# An antibody Fv against a bacterial GIY-YIG domain-containing protein

The starting design is an antibody Fv that uses both chains to sit on a bacterial GIY-YIG domain-containing protein.

Target sequence, possibly one domain of the protein: MEYYVYIIYNEVHDKYYIGQTYSLEKRITEHNLGLSKYTSKYIGGWKMIYSEKFQTREDAMKRERFLKKQKSKNFYRKLANQFMGN

Starting design: VH: QVQLQESGPGLVKPSETLSLTCSISGVSMSGTLWSWIRQSPGKGLEWIGYILSSGSTSYNPSLKSRLTISVDTSKNQFSLKITSVTAADTAVYYCASKSYDGYGLFNYWGQGTPVTVSS VL: EIVLTQSPATLSVSPGGRASLSCRASQSIYSYLSWYQQKPGQAPRLVIYGASNRATDISPRFSGSRSGTDFNLTISRMQSGDFAVYFCQQSYGFHYTFGQGTKLEIK

Here is the predicted structure of the unmutated complex.
């Protein structure tokens, strides 16, 4: 089973959110429909700017905690830029 | 009704600064990306950058060193400056908006203003 | 930089016919692709966003689709107002890019 750690970004509100999922496309749809607690304040306009695949839930959880701990827009933007090849 | 209107000089000399203003009516500037786009026969449509009402920007990397986008929320305006212009900067310049209301994207454009870089 | 390659460069279609326009992204952009219509002397007008969502007041004759990094715009029952240049545009990256355009002309 595959696990994804991801970062989504809302451009109009300049907000980042980090999460974990089995399905990136399903999860981003849920965020954009306001079906998630944190992101429901900013309905619509969420885009997937970073993702990372893991073979175990444990490794994905470790990575998710690390990313959340950074609490830095600059860190997330740099990571996303490298991921997108900028 | 939302309206965007570009204004500024239509002729700019090489090496000088291109300066345009977009005037906005019918909408609050918050929660919207305020964008500049240009169009030329040689390059087609080219995204220049955007600004949020907070002053936060994103710039096209190829233009970033010459580019400034600014916002004045008290006047409902945002502006574009490109320094050290050349003939390659000759284009029709558009201002445009991008915002969401949940499920829908709202996208409004000005009429466009031609700018020629020539002696 | 995310490159969008449109094909064909020009497409000739009879009135009442069906047009299919292609846009290919150089990398995954998920569904963050828009289609714009531009008539001579006018600003571009949003037709499709999010790969497949019609913009406000756009006829259901317009539909968009995605398969991986390949995106298509389909226009059925072509009307005179549909002959224009069409551009795709990605908003996945922090720096937006446009395709070079497809001119849709009367056959």
């Amino acid at each position: 089973m595959e696990y994804y750690v991801y970062i989504i970004y809302n451009e109009v509100h300049d907000k980042y959110y980090i999460g974990q999922t089995y399905s990136l496309e399903k999860r981003i749809t849920e965020h954009n429909l306001g079906l998630s607690k944190y992101t429901s304040k900013y309905i619509g306009g969420w885009k997937m700017i970073y993702s990372e695949k893991f073979q175990t839930r444990e490794d994905a959880m470790k990575r998710e905690r690390f990313l959340k701990k950074q609490k830095s827009k600059n860190f997330y933007r740099k990571l996303a830029n490298q991921f997108m090849g900028n | 009704q939302v309206q965007l209107q570009e204004s500024g000089p239509g002729l700019v000399k090489p090496s000088e600064t291109l300066s345009l203003t977009c005037s906005i009516s019918g909408v609050s500037m918050s929660g919207t990306l305020w964008s500049w786009i240009r169009q030329s026969p040689g390059k087609g449509l080219e995204w220049i950058g955007y600004i949020l009402s907070s002053g936060s920007t994103s710039y096209n990397p190829s233009l970033k060193s010459r580019l400034t986008i600014s916002v004045d929320t008290s006047k409902n305006q945002f502006s574009l400056k490109i320094t050290s212009v050349t003939a390659a900067d000759t284009a029709v310049y558009y201002c445009a908006s991008k915002s969401y209301d949940g499920y829908g994207l709202f996208n409004y454009w000005g009429q466009g203003t031609p700018v020629t870089v020539s002696s | 930089e995310i490159v969008l390659t449109q094909s064909p460069a020009t497409l000739s279609v009879s009135p009442g016919g069906r047009a299919s326009l292609s846009c290919r992204a150089s990398q995954s952009i998920y569904s963050y692709l828009s289609w714009y219509q531009q008539k001579p002397g006018q600003a571009p007008r949003l037709v499709i966003y999010g790969a497949s969502n019609r913009a406000t007041d756009i006829s259901p004759r317009f539909s968009g689709s995605r398969s991986g990094t390949d995106f298509n715009l389909t226009i059925s029952r072509m009307q005179s107002g549909d002959f224009a240049v069409y551009f795709c545009q990605q908003s996945y990256g922090f720096h937006y890019t446009f395709g070079q355009g497809t001119k849709l002309e009367i056959k």

Numbering runs sequentially along each chain, without an antibody numbering scheme. The heavy chain covers target loops at Glu11, Val12, Gly44 and Gly45. The light chain hydrogen-bonds along target Trp46 to Met48, reaches Glu11, and rests against the helix carrying Arg77 to Met84.

All structures and outcomes are computed rather than measured, with each change in binding reflecting how a structure prediction model rates the variant's interface. Each trial is compared with the parent sequence, the best design up to that point.

## Around target Val12, Glu11 and the helix face

Trial 1 makes heavy-chain Thr32Arg, where the threonine only grazes target Val12. The variant ranks far worse. It has no reliable pose, and the faint original contact does not explain so large a loss.

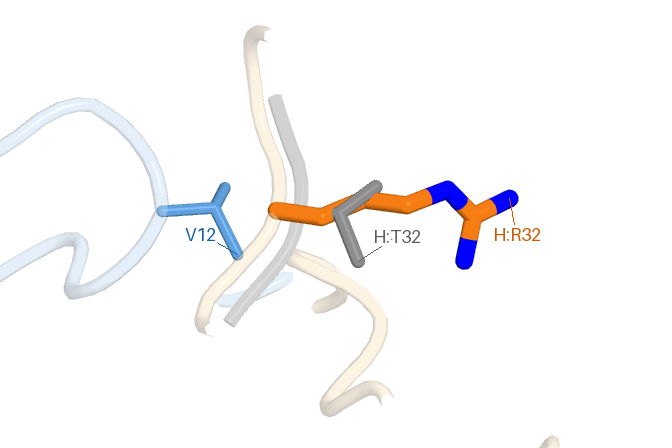
Heavy-chain Thr32Arg is overlaid on the parent pose near target Val12, with the old side chain gray, the new one orange and target residues blue. Throughout, dashed lines are the polar contacts of just the one model drawn; some don't hold up in repeat predictions, and the text doesn't count them.

Trial 2, light-chain Phe94Leu, replaces a ring lying against target Tyr9, Ile49, Arg77, Ala80, Asn81 and Met84. The change is predicted to be very damaging. No dependable pose emerges; leucine is probably too small to cover this broad patch between strands and helix.

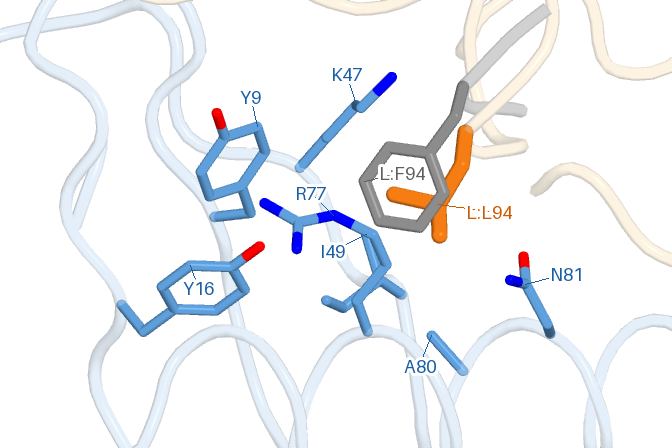
Light-chain Phe94Leu is shown with target Tyr9, Ile49, Arg77, Ala80 and Asn81.

In trial 3, light-chain Tyr96Trp replaces a residue that touches and hydrogen-bonds to target Glu11. It ranks worse. The placement is uncertain, but tryptophan lacks the hydroxyl that likely suits this carboxylate.

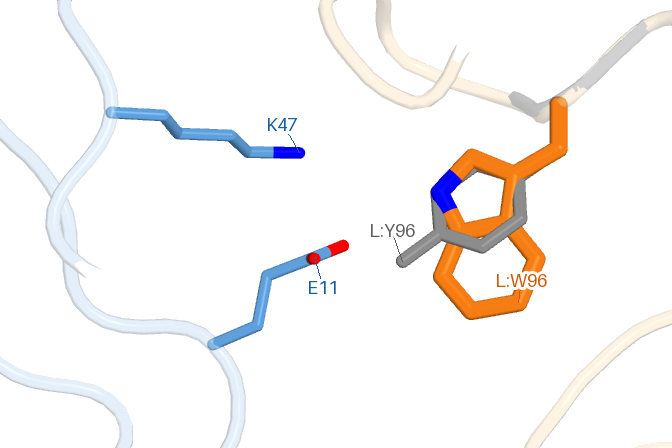
Light-chain Tyr96Trp is overlaid on the parent pose beside target Glu11 and Lys47.

Trial 4 makes heavy-chain Tyr50Lys, at another tyrosine that touches and hydrogen-bonds to target Glu11. This ranks better and becomes the parent sequence. The lysine forms a salt bridge with Glu11, suggesting that a positive charge serves better here than a neutral donor.

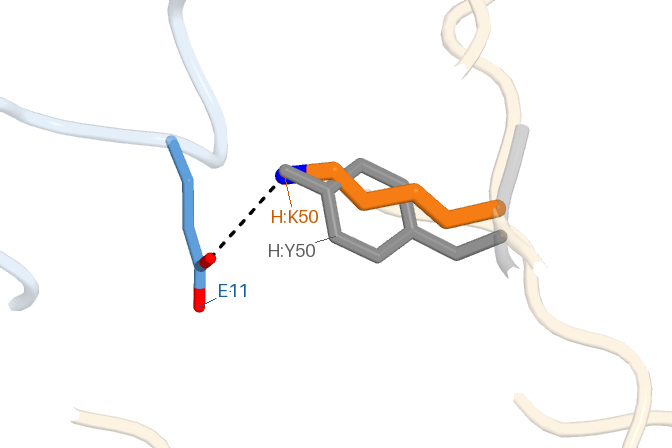
Heavy-chain Tyr50Lys is shown with target Glu11.

Trial 5, heavy-chain Gly31Tyr, adds a ring where glycine brushes target Val12 and His13. The prediction is that it is damaging. The pose is unreliable; the loop may need glycine's flexibility or lack room for a ring.

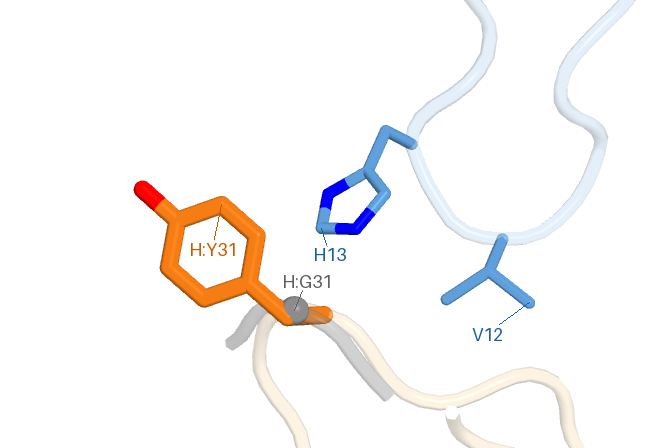
Heavy-chain Gly31Tyr appears with target Val12 and His13.

Trial 6 makes light-chain Phe94Trp, where the ring currently meets target Tyr9, Ile49, Arg77, Ala80 and Asn81. The change is predicted to be advantageous and is carried forward. Tryptophan keeps these neighbours, reaches Met84 and hydrogen-bonds to Asn81. Its wider ring and NH donor plausibly suit a hydrophobic patch with a polar edge.

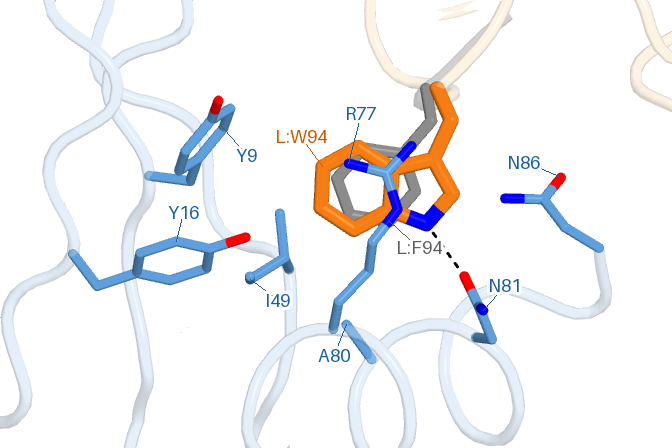
Light-chain Phe94Trp is shown among target Tyr9, Ile49, Arg77, Ala80 and Asn81.

## The target's glycine loop, acidic loop and strand edge

Trial 7, heavy-chain Tyr100His, alters a ring resting on target Val12, Gly44 and Gly45. The variant ranks worse. Histidine retains only Val12, and light-chain Ser91 loses its backbone hydrogen bond to target Lys47. The smaller ring probably cannot span both loops.

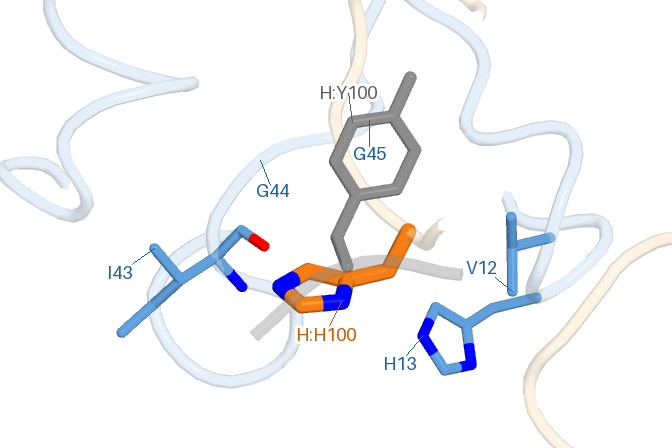
Heavy-chain Tyr100His is shown with target Val12, Gly44 and Gly45.

Trial 8 combines heavy-chain Thr32Gly/light-chain Tyr96Lys. The threonine grazes target Val12, and the tyrosine hydrogen-bonds to Glu11. Together they rank far worse. Without a trustworthy pose or either change tested alone, the loss cannot be apportioned.

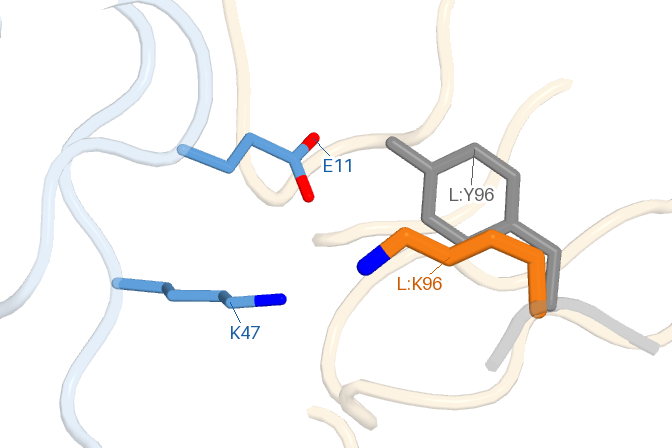
Light-chain Tyr96Lys is overlaid on the parent pose near target Glu11 and Lys47.

Trial 9 makes heavy-chain Ser58Asp/Tyr100Gly. The serine has no consistent target contact, while the tyrosine covers target Val12, Gly44 and Gly45. The pair is predicted to be severely damaging. The pose is unresolved. Loss of the ring would fit trial 7, though the new negative charge may also matter.

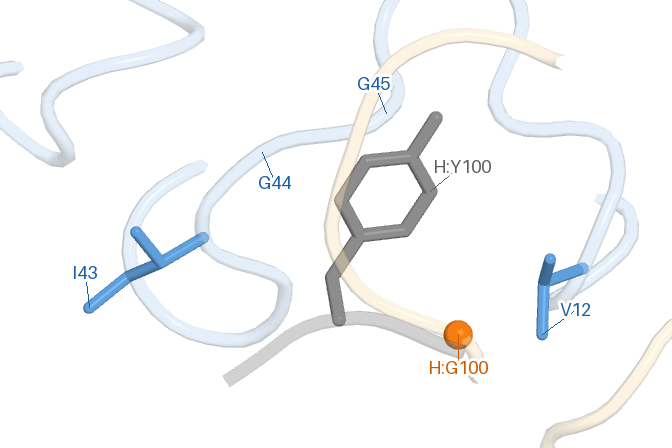
Heavy-chain Tyr100Gly appears with target Val12, Ile43, Gly44 and Gly45.

In trial 10, heavy-chain Leu33Ile reshapes a side chain lying against target Glu11. It ranks far worse. No reliable pose remains. Isoleucine has the same size but branches nearer the backbone, so shape may matter more here than hydrophobicity alone.

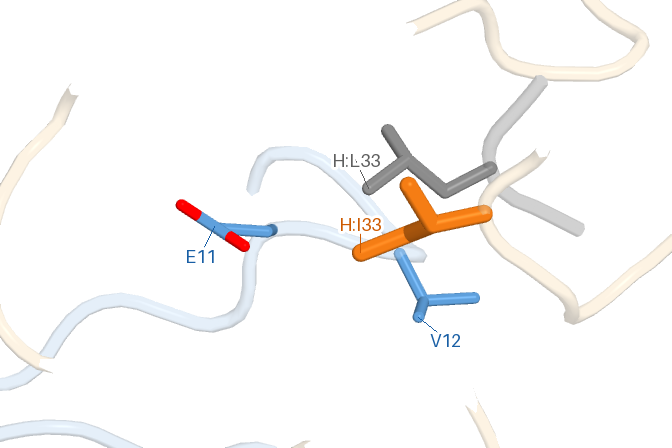
Heavy-chain Leu33Ile is shown with target Glu11 and Val12.

Trial 11 makes light-chain Tyr30Ala/Tyr32Ala. Tyr30 contacts target Glu25 and Met48; Tyr32 lies on target Trp46 and Lys47 and hydrogen-bonds to the Trp46 backbone. The result ranks far worse. The Fv cannot be placed with confidence, probably because alanines leave this strand edge uncovered, although the changes are not separated.

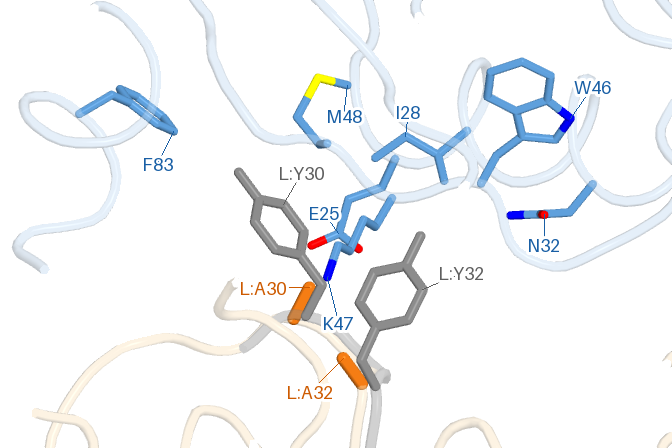
Light-chain Tyr30Ala/Tyr32Ala is overlaid on the parent pose with target Glu25, Trp46, Lys47 and Met48.

Trial 12, light-chain Tyr96Thr, swaps the ring that touches and hydrogen-bonds to target Glu11 for a short hydroxyl side chain. This is predicted to be very damaging. The pose is uncertain. Taken with trial 3, the result suggests that the position needs both tyrosine's hydroxyl and its reach.

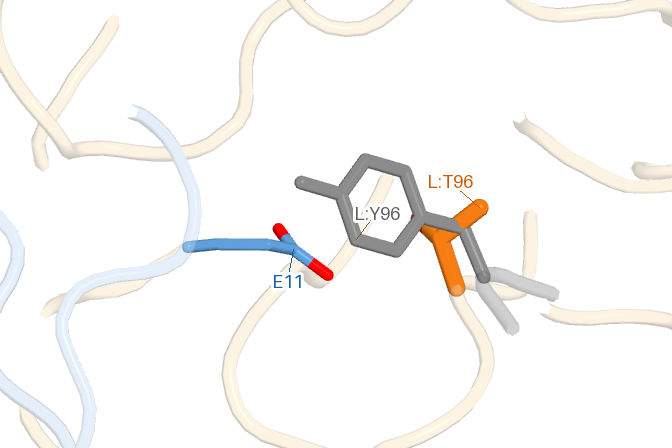
Light-chain Tyr96Thr is shown beside target Glu11.

Trial 13 makes heavy-chain Leu52Arg/Tyr103Gly. The leucine touches target Val12 and Asp14; the tyrosine, initially against target Leu33, now has no stable contact. The pair ranks better, and both changes enter the parent sequence. Arginine lies against target Asp14 and hydrogen-bonds to Tyr9 and the Glu11 backbone, while glycine skims target Asn32, Ile43 and Gly44. A positive donor plausibly suits this acidic loop, but neither change can be credited alone.

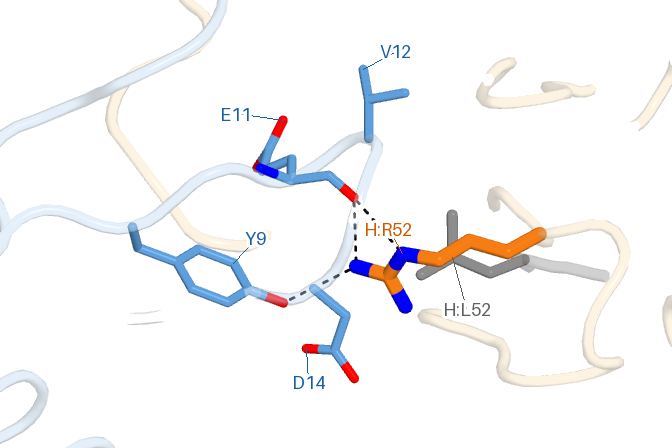
Heavy-chain Leu52Arg is shown with target Tyr9, Glu11, Val12 and Asp14.

## Light-chain loops around target Lys47

Trial 14 makes light-chain Gly93Asp/Tyr96Lys. The glycine backbone hydrogen-bonds to target Lys47, and the tyrosine to Glu11. The variant ranks far worse. It yields no dependable pose. Losing the tyrosine fits earlier results, though the aspartate may contribute.

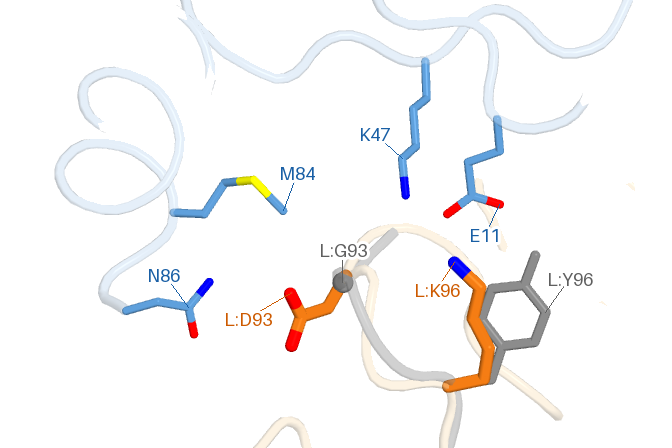
Light-chain Gly93Asp/Tyr96Lys is overlaid on the parent pose with target Glu11, Lys47 and Met84.

Trial 15 makes light-chain Tyr32Trp/Ser91Asp. The tyrosine touches target Lys47 and hydrogen-bonds to the Trp46 and Met48 backbone; the serine's own backbone bonds to Lys47. The pair is predicted to be advantageous and is kept. Tryptophan spreads over target Gly45, Trp46 and Lys47, and aspartate preserves the backbone bond. The tyrosine's hydrogen bonds disappear, as do the light-chain Gly93 bond to Lys47 and the light-chain Trp94 contact with target Ile49. Broader ring coverage or negative charge near Lys47 may outweigh those losses, but the trial isolates neither.

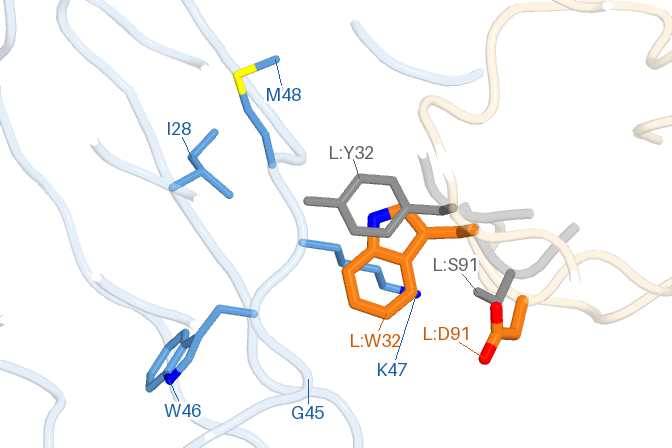
Light-chain Tyr32Trp/Ser91Asp appears with target Gly45, Trp46, Lys47 and Met48.

Trial 16, light-chain Gly93Thr, alters a residue now only lightly touching target Glu11, Lys47 and Met84. It is predicted to be tolerated, ranking about the same, and the parent sequence stays. Threonine makes the same faint contacts, so there seems to be room for it but little to gain.

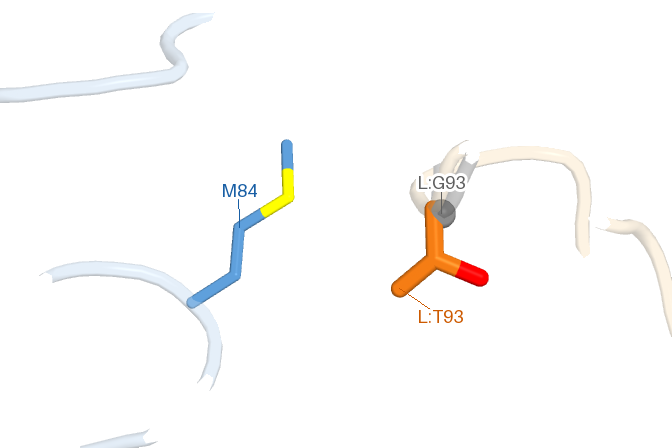
Light-chain Gly93Thr is shown near target Met84.

Trial 17 makes light-chain Tyr92Lys. The tyrosine rests on target Met84, hydrogen-bonds to the Met48 backbone, and bonds to Lys47 through its own backbone. The change ranks far worse. Lysine keeps only the Met84 contact, light-chain Gln27 loses its hydrogen bond to the Met84 backbone, and light-chain Asp91 comes close to the similarly charged target Glu11. The tyrosine probably helps hold this loop in position.

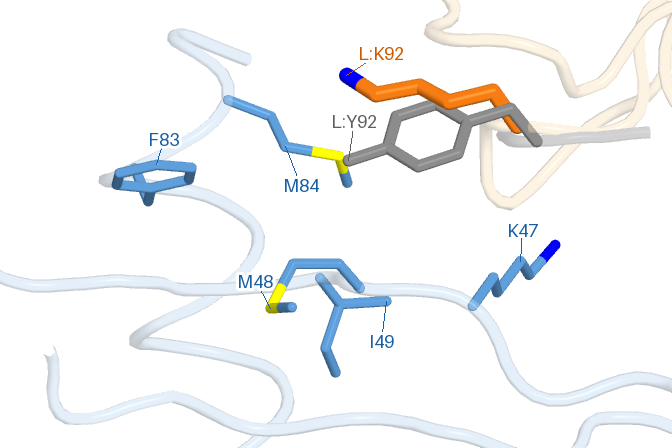
Light-chain Tyr92Lys is shown with target Lys47, Met48 and Met84.

## The whole interface

The best design carries heavy-chain Tyr50Lys/Leu52Arg/Tyr103Gly and light-chain Tyr32Trp/Ser91Asp/Phe94Trp. It ranks far better than the start, and its interface is predicted with confidence.

Final design: VH: QVQLQESGPGLVKPSETLSLTCSISGVSMSGTLWSWIRQSPGKGLEWIGKIRSSGSTSYNPSLKSRLTISVDTSKNQFSLKITSVTAADTAVYYCASKSYDGGGLFNYWGQGTPVTVSS VL: EIVLTQSPATLSVSPGGRASLSCRASQSIYSWLSWYQQKPGQAPRLVIYGASNRATDISPRFSGSRSGTDFNLTISRMQSGDFAVYFCQQDYGWHYTFGQGTKLEIK

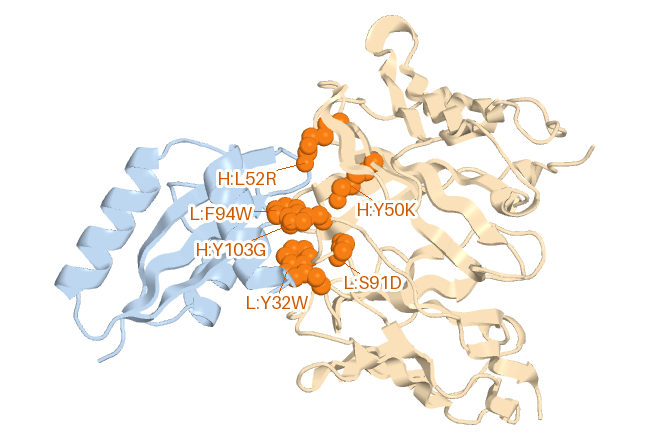
The final complex shows the target in pale blue, the binder in pale orange, and side chains that differ from the start as orange spheres.

The predictions favor positive charges and well-placed hydrogen-bond donors around the target's acidic loop. Heavy-chain Lys50 and Lys98 form salt bridges with target Glu11, and heavy-chain Arg52 forms one with Asp14. Heavy-chain Leu33 and light-chain Tyr96 complete the surroundings of Glu11, and even related replacements rank lower there.

Elsewhere they favor large aromatic side chains: light-chain Trp94 on the helix face, heavy-chain Tyr100 across target Val12 and the glycine loop, and light-chain Tyr30, Trp32 and Tyr92 along the strand edge. The evidence for light-chain positions 30 and 32 comes only from paired changes.

They argue against shrinking these rings, adding bulk at heavy-chain positions 31 and 32, or trading light-chain Tyr92 or Tyr96 for lysine, though the latter is seen only in combinations. Positive charge appears useful where it meets a target acid without displacing a ring the interface depends on.